The surface at stake is one face of a macro domain-containing protein from Actinomycetes, where exposed strand edges lie beside helices and loops. It is largely nonpolar, with scattered charges. The binder, a 72-residue minibinder, covers it with two strands and parts of its helices. Both the structures and the verdicts on binding here are computer predictions, not laboratory measurements.

Target sequence: GGALPTGRAVATTAGLLPARWVIHTVGPVYSASEDRSALLASCFTESLGVAHELGAESVAFPAISTGVFRWPMDDAARIAAEAIHGSEVRVPEVRLVLFDDRALAAFRRAFGTT

Starting binder sequence: MRIRIDLARLRPDATVAEVLAALAPDRPDTQVADLPNLDERYLDAVFGGGRGRPPYDVTFEEPYEELRRILA

In the starting model, binder strand 1 (residues 2 to 8) pairs with target residues 92 to 98, and binder strand 2 lies near target Val59, Pro62 and Ile64. Each candidate below is compared with the template, the best design so far.

## Candidate 1

The template's Asp6, in strand 1, forms backbone hydrogen bonds with target Leu96 and Leu98. What does the replacement aspartate 6 to asparagine do to the predicted strength of the complex?

Result: Nothing notable is predicted, so the template stays. Asn6 keeps both backbone bonds, although the pose shifts. Removing the charge probably matters little while the strand pairing survives.

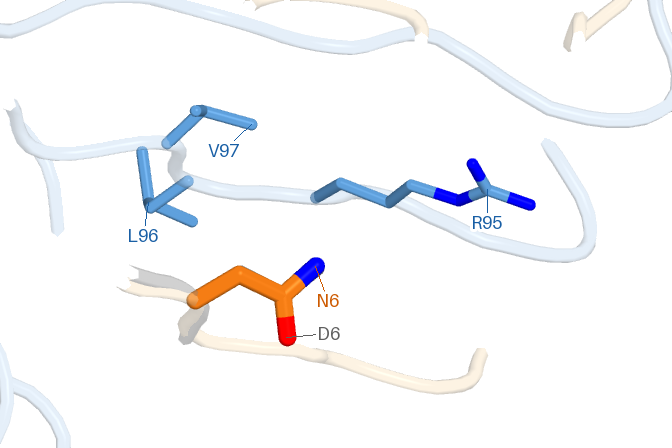
Aspartate 6 to asparagine, with target Arg95, Leu96 and Val97. Each close-up shows one of several predicted models, with close polar atoms joined by dashes; a bond that most other predictions lack is treated as absent in the text.

## Candidate 2

Three strand 1 residues change. Arg4 forms a salt bridge with target Glu93 and pairs with Val94 and Leu96; Leu7 packs against Asp100 and Leu104; Ala8 pairs with Leu98. In the computational model, do arginine 4 to phenylalanine, leucine 7 to phenylalanine and alanine 8 to glycine tighten or loosen the complex?

Result: They loosen it greatly, by prediction, and the template stays. The model finds no dependable placement for this variant, so there are no new contacts to read. Losing the positive charge opposite Glu93 may contribute, but the three replacements are not separated.

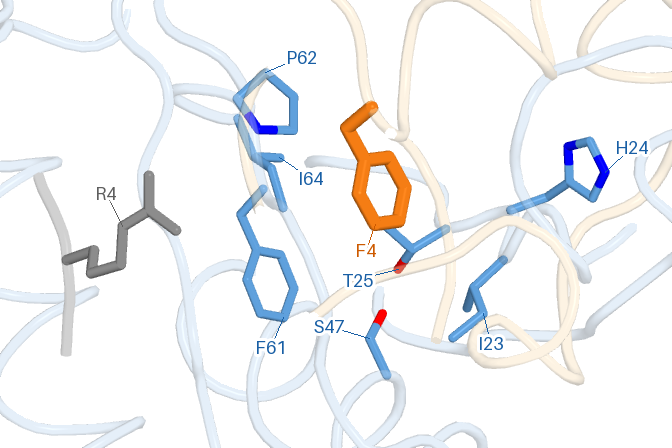
Arginine 4 to phenylalanine, laid onto the earlier design's pose, with target residues including Ile23, His24, Phe61 and Ile64.

## Candidate 3

Asp34, in strand 2, packs against target Pro62 and Ile64. How is the aspartate 34 to glutamate variant predicted to bind, compared with the template?

Result: It is predicted to bind more tightly, and becomes the new template. Glu34 still packs on Ile64, and its side chain now hydrogen-bonds to the backbone of Ser65. Glutamate has the same charge on a longer side chain, which probably helps it reach.

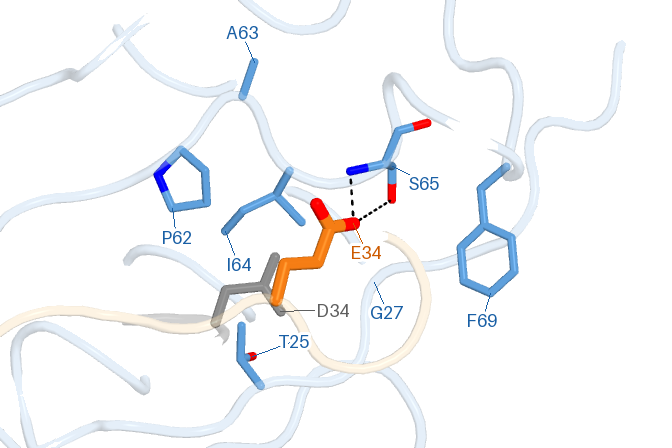
Aspartate 34 to glutamate, with target residues including Pro62, Ile64 and Ser65.

## Candidate 4

Asp6 now forms a salt bridge with target Arg95 as well as its backbone bonds. Leu10, in a loop, packs on Phe99 and pairs with its backbone, while Pro25, at the end of helix 1, only grazes Arg95. Does predicted binding get worse or better with aspartate 6 to glutamate, leucine 10 to phenylalanine and proline 25 to glutamate?

Result: Worse, most likely, so the template stays. Glu6 keeps its predecessor's contacts, Phe10 keeps the packing but loses the backbone bond, and Glu25 has no steady contact. The contacts don't settle which replacement does the harm.

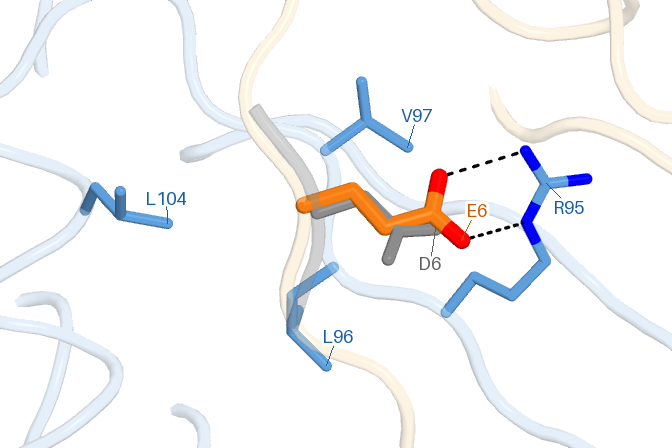
Aspartate 6 to glutamate, with target Arg95, Leu96, Val97 and Leu104.

## Candidate 5

Arg9 forms a salt bridge with target Asp101. Thr30, in strand 2, packs on Trp21, Ile23 and Val59 and pairs with Ser58 and Ala60. Asn37, in a loop, is only marginally near Phe69. Do arginine 9 to glycine, threonine 30 to aspartate and asparagine 37 to aspartate compromise predicted recognition of the target?

Result: Yes, recognition is predicted to suffer, and the template stays. Gly9 loses the salt bridge and Asp37 packs on Phe69. Asp30 now sits against Glu57, where two negative charges probably repel, though the replacements were tested only together.

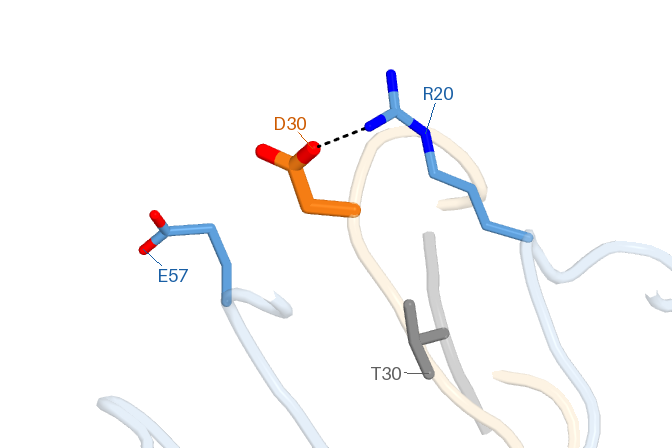
Threonine 30 to aspartate, with the old binder laid onto the new pose and target Arg20 and Glu57 drawn.

## Candidate 6

Arg27, in a loop, lies at the margin near target Ser58. Glu34 packs on Ile64 and bonds to the backbone of Ser65. Phe47, in helix 2, has no steady contact. What do arginine 27 to glycine, glutamate 34 to threonine and phenylalanine 47 to alanine do to the predicted strength of the complex?

Result: Nothing notable, according to the model; the template stays. Thr34 gives up both of its predecessor's contacts but gains a backbone pairing with Ile23, a plausible offset. Gly27 and Ala47 make no steady contact.

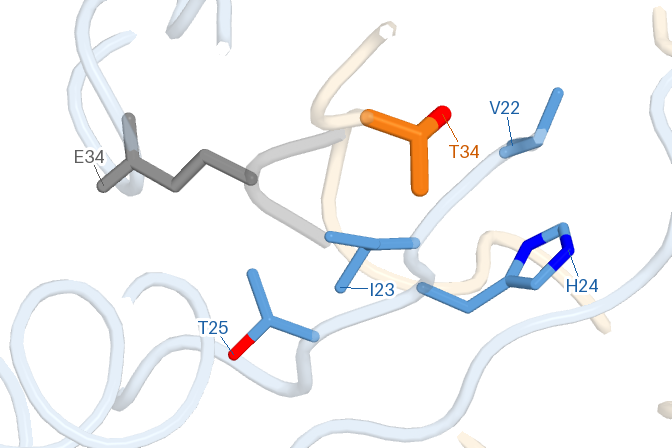
Glutamate 34 to threonine, with the old binder laid onto the new pose and target Val22, Ile23, His24 and Thr25 drawn.

## Candidate 7

Val58, in a loop, makes no steady contact with the target. In the computational model, does valine 58 to proline tighten or loosen the complex?

Result: Neither; predicted binding is essentially unchanged, and the template stays. Pro58 comes only marginally close to target Leu16, while the binder's Asp29 loses contacts with Ala56 and Glu57. The contacts don't show why that loss costs nothing.

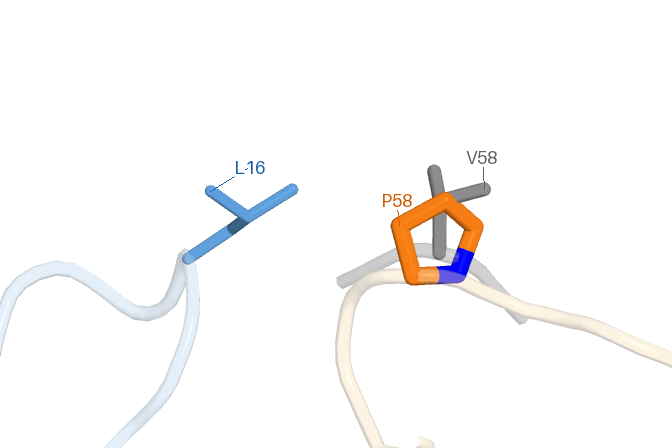
Valine 58 to proline, with target Leu16.

## Candidate 8

Glu34 still packs on target Ile64 and bonds to the backbone of Ser65. How is the glutamate 34 to tyrosine variant predicted to bind, compared with the template?

Result: Just as the template does, by prediction, so nothing is carried forward. Tyr34 packs on Pro62, Ile64 and Ser65 but lacks the hydrogen bond. Broader aromatic packing probably makes up for it.

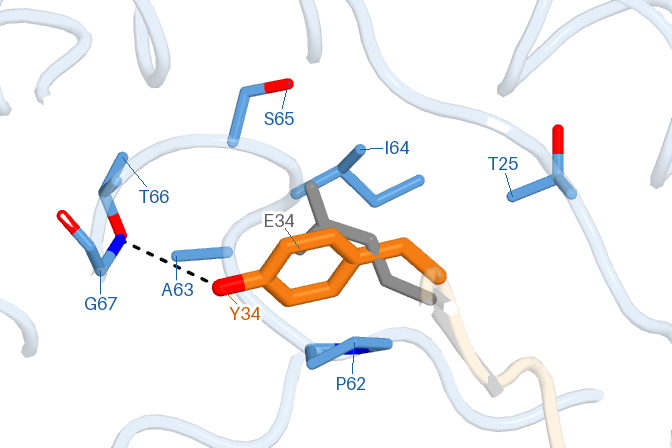
Glutamate 34 to tyrosine, with target residues including Pro62, Ile64 and Ser65.

## Candidate 9

Leu7 packs on target Asp100 and Leu104, Ala24 in helix 1 on Pro18, and Pro63 in helix 3 on Ala14 and Gly15. Does predicted binding get worse or better with leucine 7 to phenylalanine, alanine 24 to phenylalanine and proline 63 to glutamine?

Result: Worse, most likely; the template stays. Phe7 adds packing on Phe99 and Asp101, but Phe24 makes only marginal contacts and Gln63 none. Phenylalanine may be too large at position 24, though the grouping leaves this open.

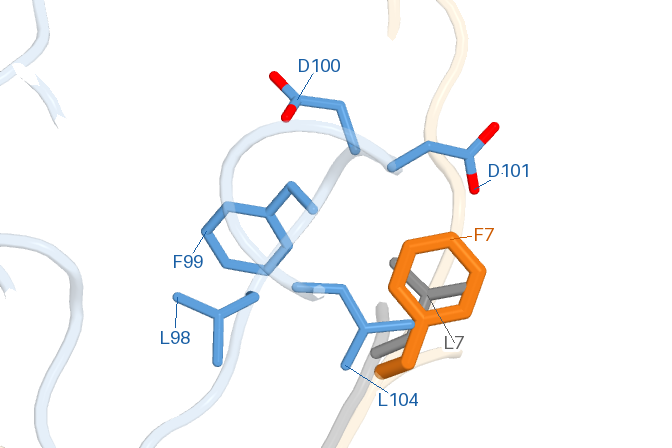
Leucine 7 to phenylalanine, with target Leu98, Phe99, Asp100, Asp101 and Leu104.

## Candidate 10

Ala22, in helix 1, lies at the fringe of target Val97 and Phe99, while Ala24 packs on Pro18. Leu71, in helix 3, packs on Leu4 and pairs with Gly2. Do alanine 22 to aspartate, alanine 24 to tyrosine and leucine 71 to phenylalanine compromise predicted recognition?

Result: Yes, severely, by prediction, and the template stays. No trustworthy pose emerges, so the new contacts are unknown. A charge at position 22, near nonpolar Val97 and Phe99, may be unwelcome, but no replacement is isolated.

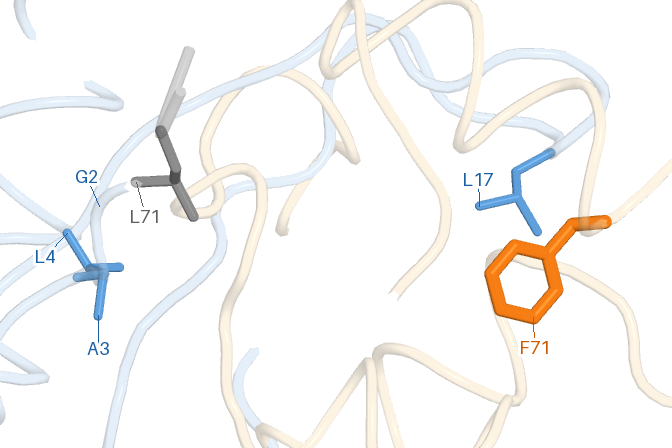
Leucine 71 to phenylalanine, laid onto the earlier design's pose, with target Gly2, Ala3, Leu4 and Leu17.

## Candidate 11

Thr30 packs on target Trp21, Ile23 and Val59 and pairs with Ser58 and Ala60. Its neighbor Gln31 packs on Ala19 and pairs with Trp21 and Ile23. Phe47 touches nothing steadily. What do threonine 30 to valine, glutamine 31 to valine and phenylalanine 47 to glutamine do to the predicted strength of the complex?

Result: They strengthen it greatly, by prediction, and together form the new template. Val30 keeps every contact and adds Ala56; Val31 keeps its pairing but loses Ala19; Gln47 stays marginal. The pose also shifts. Nonpolar valine probably suits the surface around Trp21, Ile23 and Val59, though credit cannot be divided.

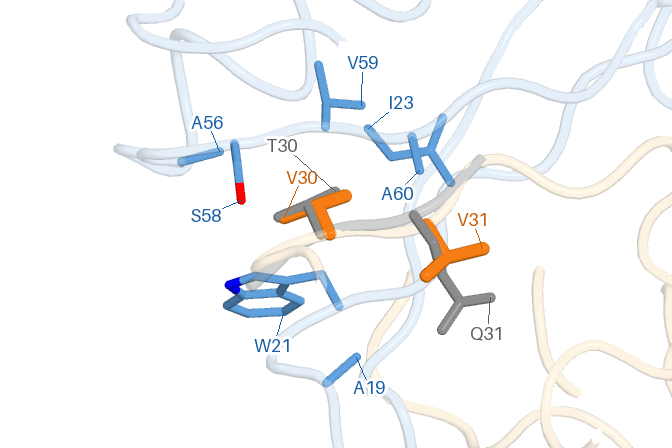
Threonine 30 to valine and glutamine 31 to valine, with target residues including Trp21, Ile23, Ala56 and Val59.

## Candidate 12

Arg2 forms a salt bridge with target Glu93 and pairs with Pro92 and Val94. Leu7 packs on Asp100 and Leu104, and Ala33 in strand 2 pairs with Ile23 and Thr25. In the computational model, do arginine 2 to leucine, leucine 7 to phenylalanine and alanine 33 to glutamate tighten or loosen the complex?

Result: Neither, by prediction; the template stays. Leu2 loses the salt bridge but keeps its pairing, Phe7 matches leucine's contacts, and Glu33 adds a hydrogen bond to His24. That polar gain may offset the lost charge pair.

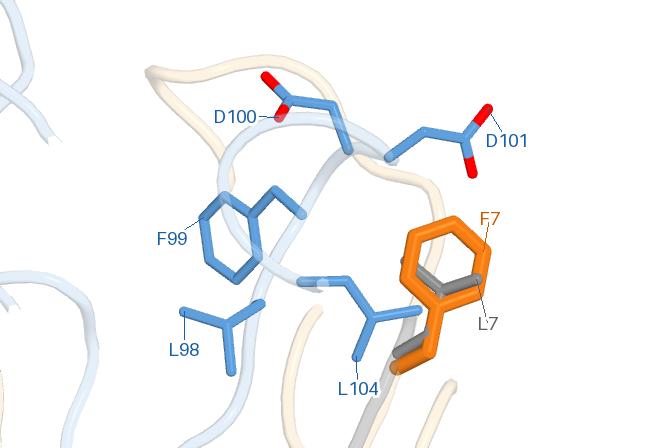
Leucine 7 to phenylalanine, with target Leu98, Phe99, Asp100, Asp101 and Leu104.

## Candidate 13

Arg4 bridges to target Glu93, Ala8 pairs with Leu98, and Leu10 packs on Phe99. How is the variant with arginine 4 to tyrosine, alanine 8 to asparagine and leucine 10 to glutamate predicted to bind, compared with the template?

Result: Much more weakly, by prediction, and the template stays. Tyr4 and Asn8 keep their backbone pairings, but the salt bridge is gone and Glu10 has no steady contact. A charged side chain probably suits the nonpolar surface of Phe99 poorly, though the set doesn't isolate it.

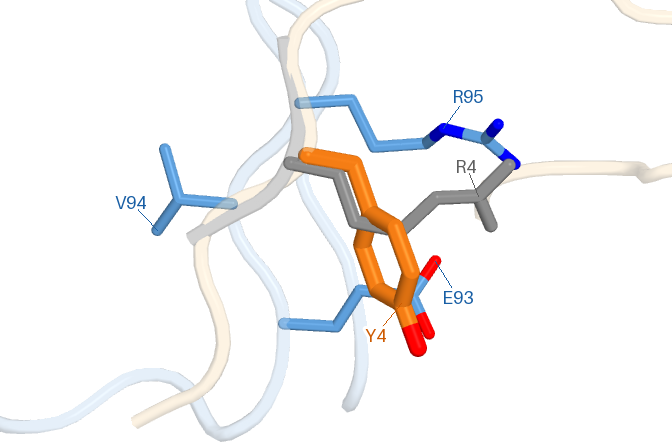
Arginine 4 to tyrosine, with target Glu93, Val94 and Arg95.

## Candidate 14

Leu10 packs on target Phe99. Ala33 pairs with Ile23 and Thr25. Leu35, in a loop, packs on His24 and Val26 and pairs with Thr25. Does predicted binding get worse or better with leucine 10 to phenylalanine, alanine 33 to isoleucine and leucine 35 to phenylalanine?

Result: Much worse, most likely; the template stays. Phe10 still packs on Phe99 and Ile33 gains Val22 and His24, but Phe35 loses Val26. Elsewhere, the binder's Asp26 loses a salt bridge with Arg95. Three larger side chains at once may crowd the fit.

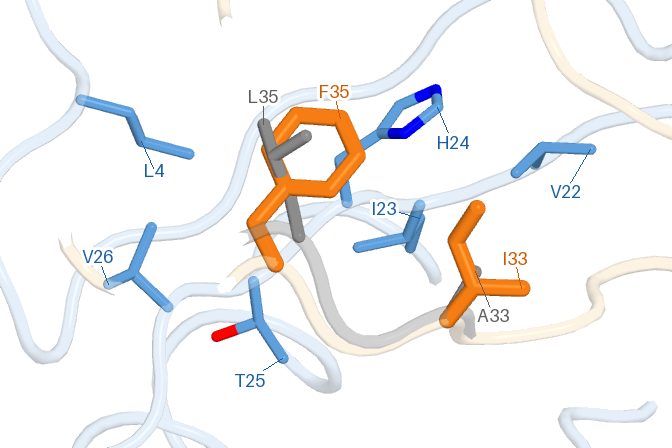
Alanine 33 to isoleucine and leucine 35 to phenylalanine, with target residues including Val22, His24 and Val26.

## Candidate 15

Phe60, in a loop, packs on target Phe61, Pro62, Val97 and Phe99. Does phenylalanine 60 to tyrosine compromise predicted recognition?

Result: No, recognition is predicted to be unaffected, and the template stays. Tyr60 packs instead on Leu16 and Leu17. It is still aromatic, and one nonpolar patch probably substitutes for another.

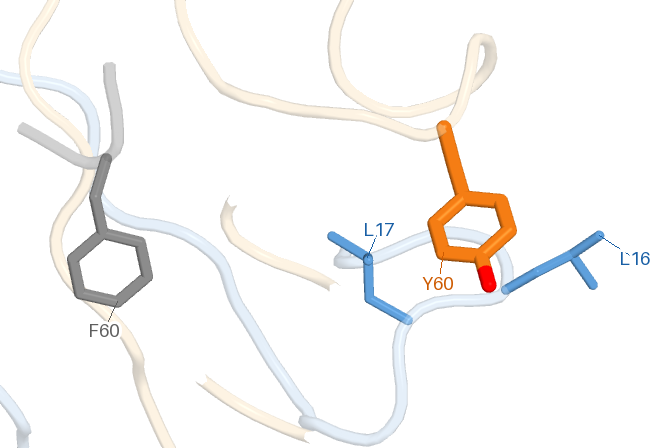
Phenylalanine 60 to tyrosine, with the old binder laid onto the new pose and target Leu16 and Leu17 drawn.

## Candidate 16

Asp6 forms a salt bridge with target Arg95, packs on Val97 and pairs with Leu96 and Leu98. Leu7 packs on Asp100 and Leu104, and Val58 has no steady contact. What do aspartate 6 to glutamine, leucine 7 to tyrosine and valine 58 to leucine do to the predicted strength of the complex?

Result: Nothing notable is predicted; the template stays. Gln6 loses only the salt bridge, Tyr7 adds Phe99, and Leu58 remains without contact. As with asparagine 6, the retained backbone pairing probably outweighs the lost charge.

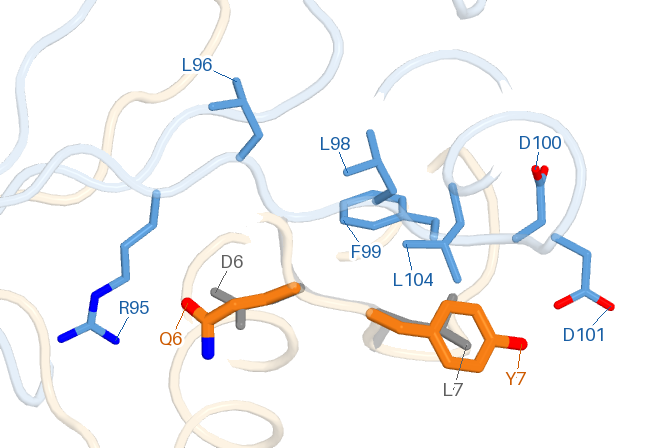
Aspartate 6 to glutamine and leucine 7 to tyrosine, with target residues including Arg95, Leu96, Phe99 and Leu104.

## Candidate 17

Leu35 packs on target His24 and Val26 and pairs with Thr25. In the computational model, does leucine 35 to histidine tighten or loosen the complex?

Result: Neither, by prediction, so the template stays. His35 keeps the pairing and the packing on His24, and adds a hydrogen bond to His24 while losing Val26. A polar contact probably replaces a nonpolar one. The pose also shifts, and Arg4 loses its salt bridge with Glu93.

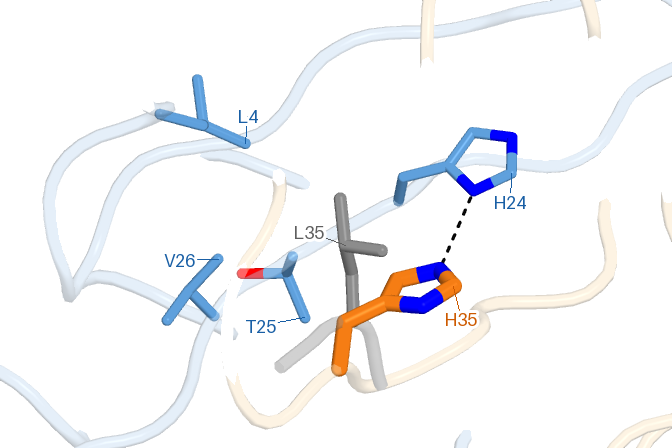
Leucine 35 to histidine, with target Leu4, His24, Thr25 and Val26.

## Candidate 18

Pro25 and Leu71 have no steady contact in the current template. Asp29, in the loop before strand 2, forms a salt bridge with target Arg20 and hydrogen bonds around Glu57 and Ser58. How is the variant with proline 25 to alanine, aspartate 29 to glutamate and leucine 71 to valine predicted to bind, compared with the template?

Result: More tightly, by prediction, and it becomes the new template. Glu29 keeps the salt bridge and adds packing on Ala56 and Glu57. Val71 packs on Val22 and His24, with backbone bonds to Thr13 and Gly15, while Ala25 touches nothing steadily. Glutamate's longer side chain probably helps it keep its charge near Arg20 while reaching more surface, but the gain belongs to the set.

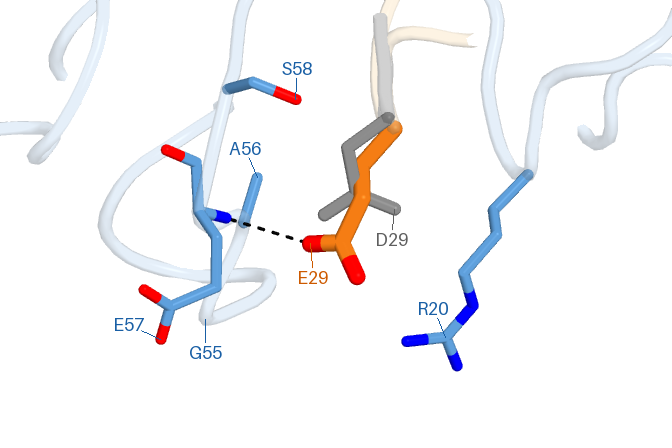
Aspartate 29 to glutamate, with target Arg20, Gly55, Ala56, Glu57 and Ser58.

## The best design

This last variant is the overall best, predicted to bind far more strongly than the starting design.

Final binder sequence: MRIRIDLARLRPDATVAEVLAALAADRPEVVVAELPNLDERYLDAVQGGGRGRPPYDVTFEEPYEELRRIVA

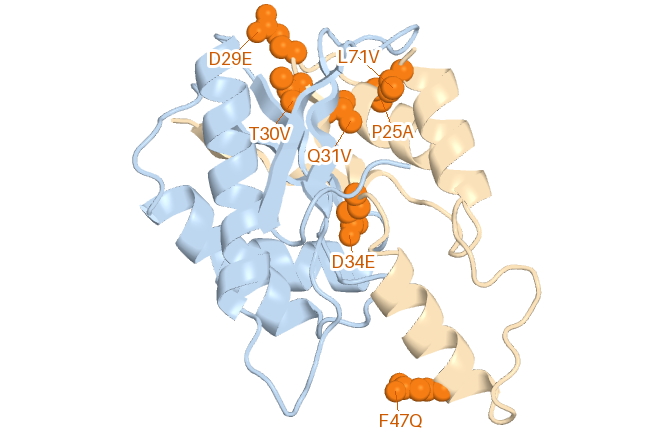
The whole final complex, target pale blue and binder pale orange, with the side chains that differ from the start as orange spheres.

## What this target wants from a binder

The predictions favor two binder strands paired with the target's strand edges. Strand 1 pairs along target residues 92 to 98. There, position 6 tolerates asparagine, and glutamine within a neutral set, so its charge seems dispensable. Arginine 4 is best kept opposite Glu93: both sets that replace it fare far worse, though neither isolates it.

Strand 2 and the loop before it favor nonpolar side chains at positions 30 and 31, near Trp21, Ile23 and Val59, and an acid at position 29, near Arg20. An acid at position 30 is best avoided, since it faces Glu57. At position 34, glutamate is predicted to beat aspartate, while tyrosine merely equals glutamate.

Leucine suits positions 7 and 10, beside Leu104 and Phe99. Aromatic replacements at 7 bring no predicted gain, and every set that changes 10 does worse. Small alanine looks safest at 24, and valine at 71 belongs to a winning set where phenylalanine belongs to a losing one. Position 58 offers little to gain. Most of these lessons rest on grouped replacements, so they are leads to test one at a time.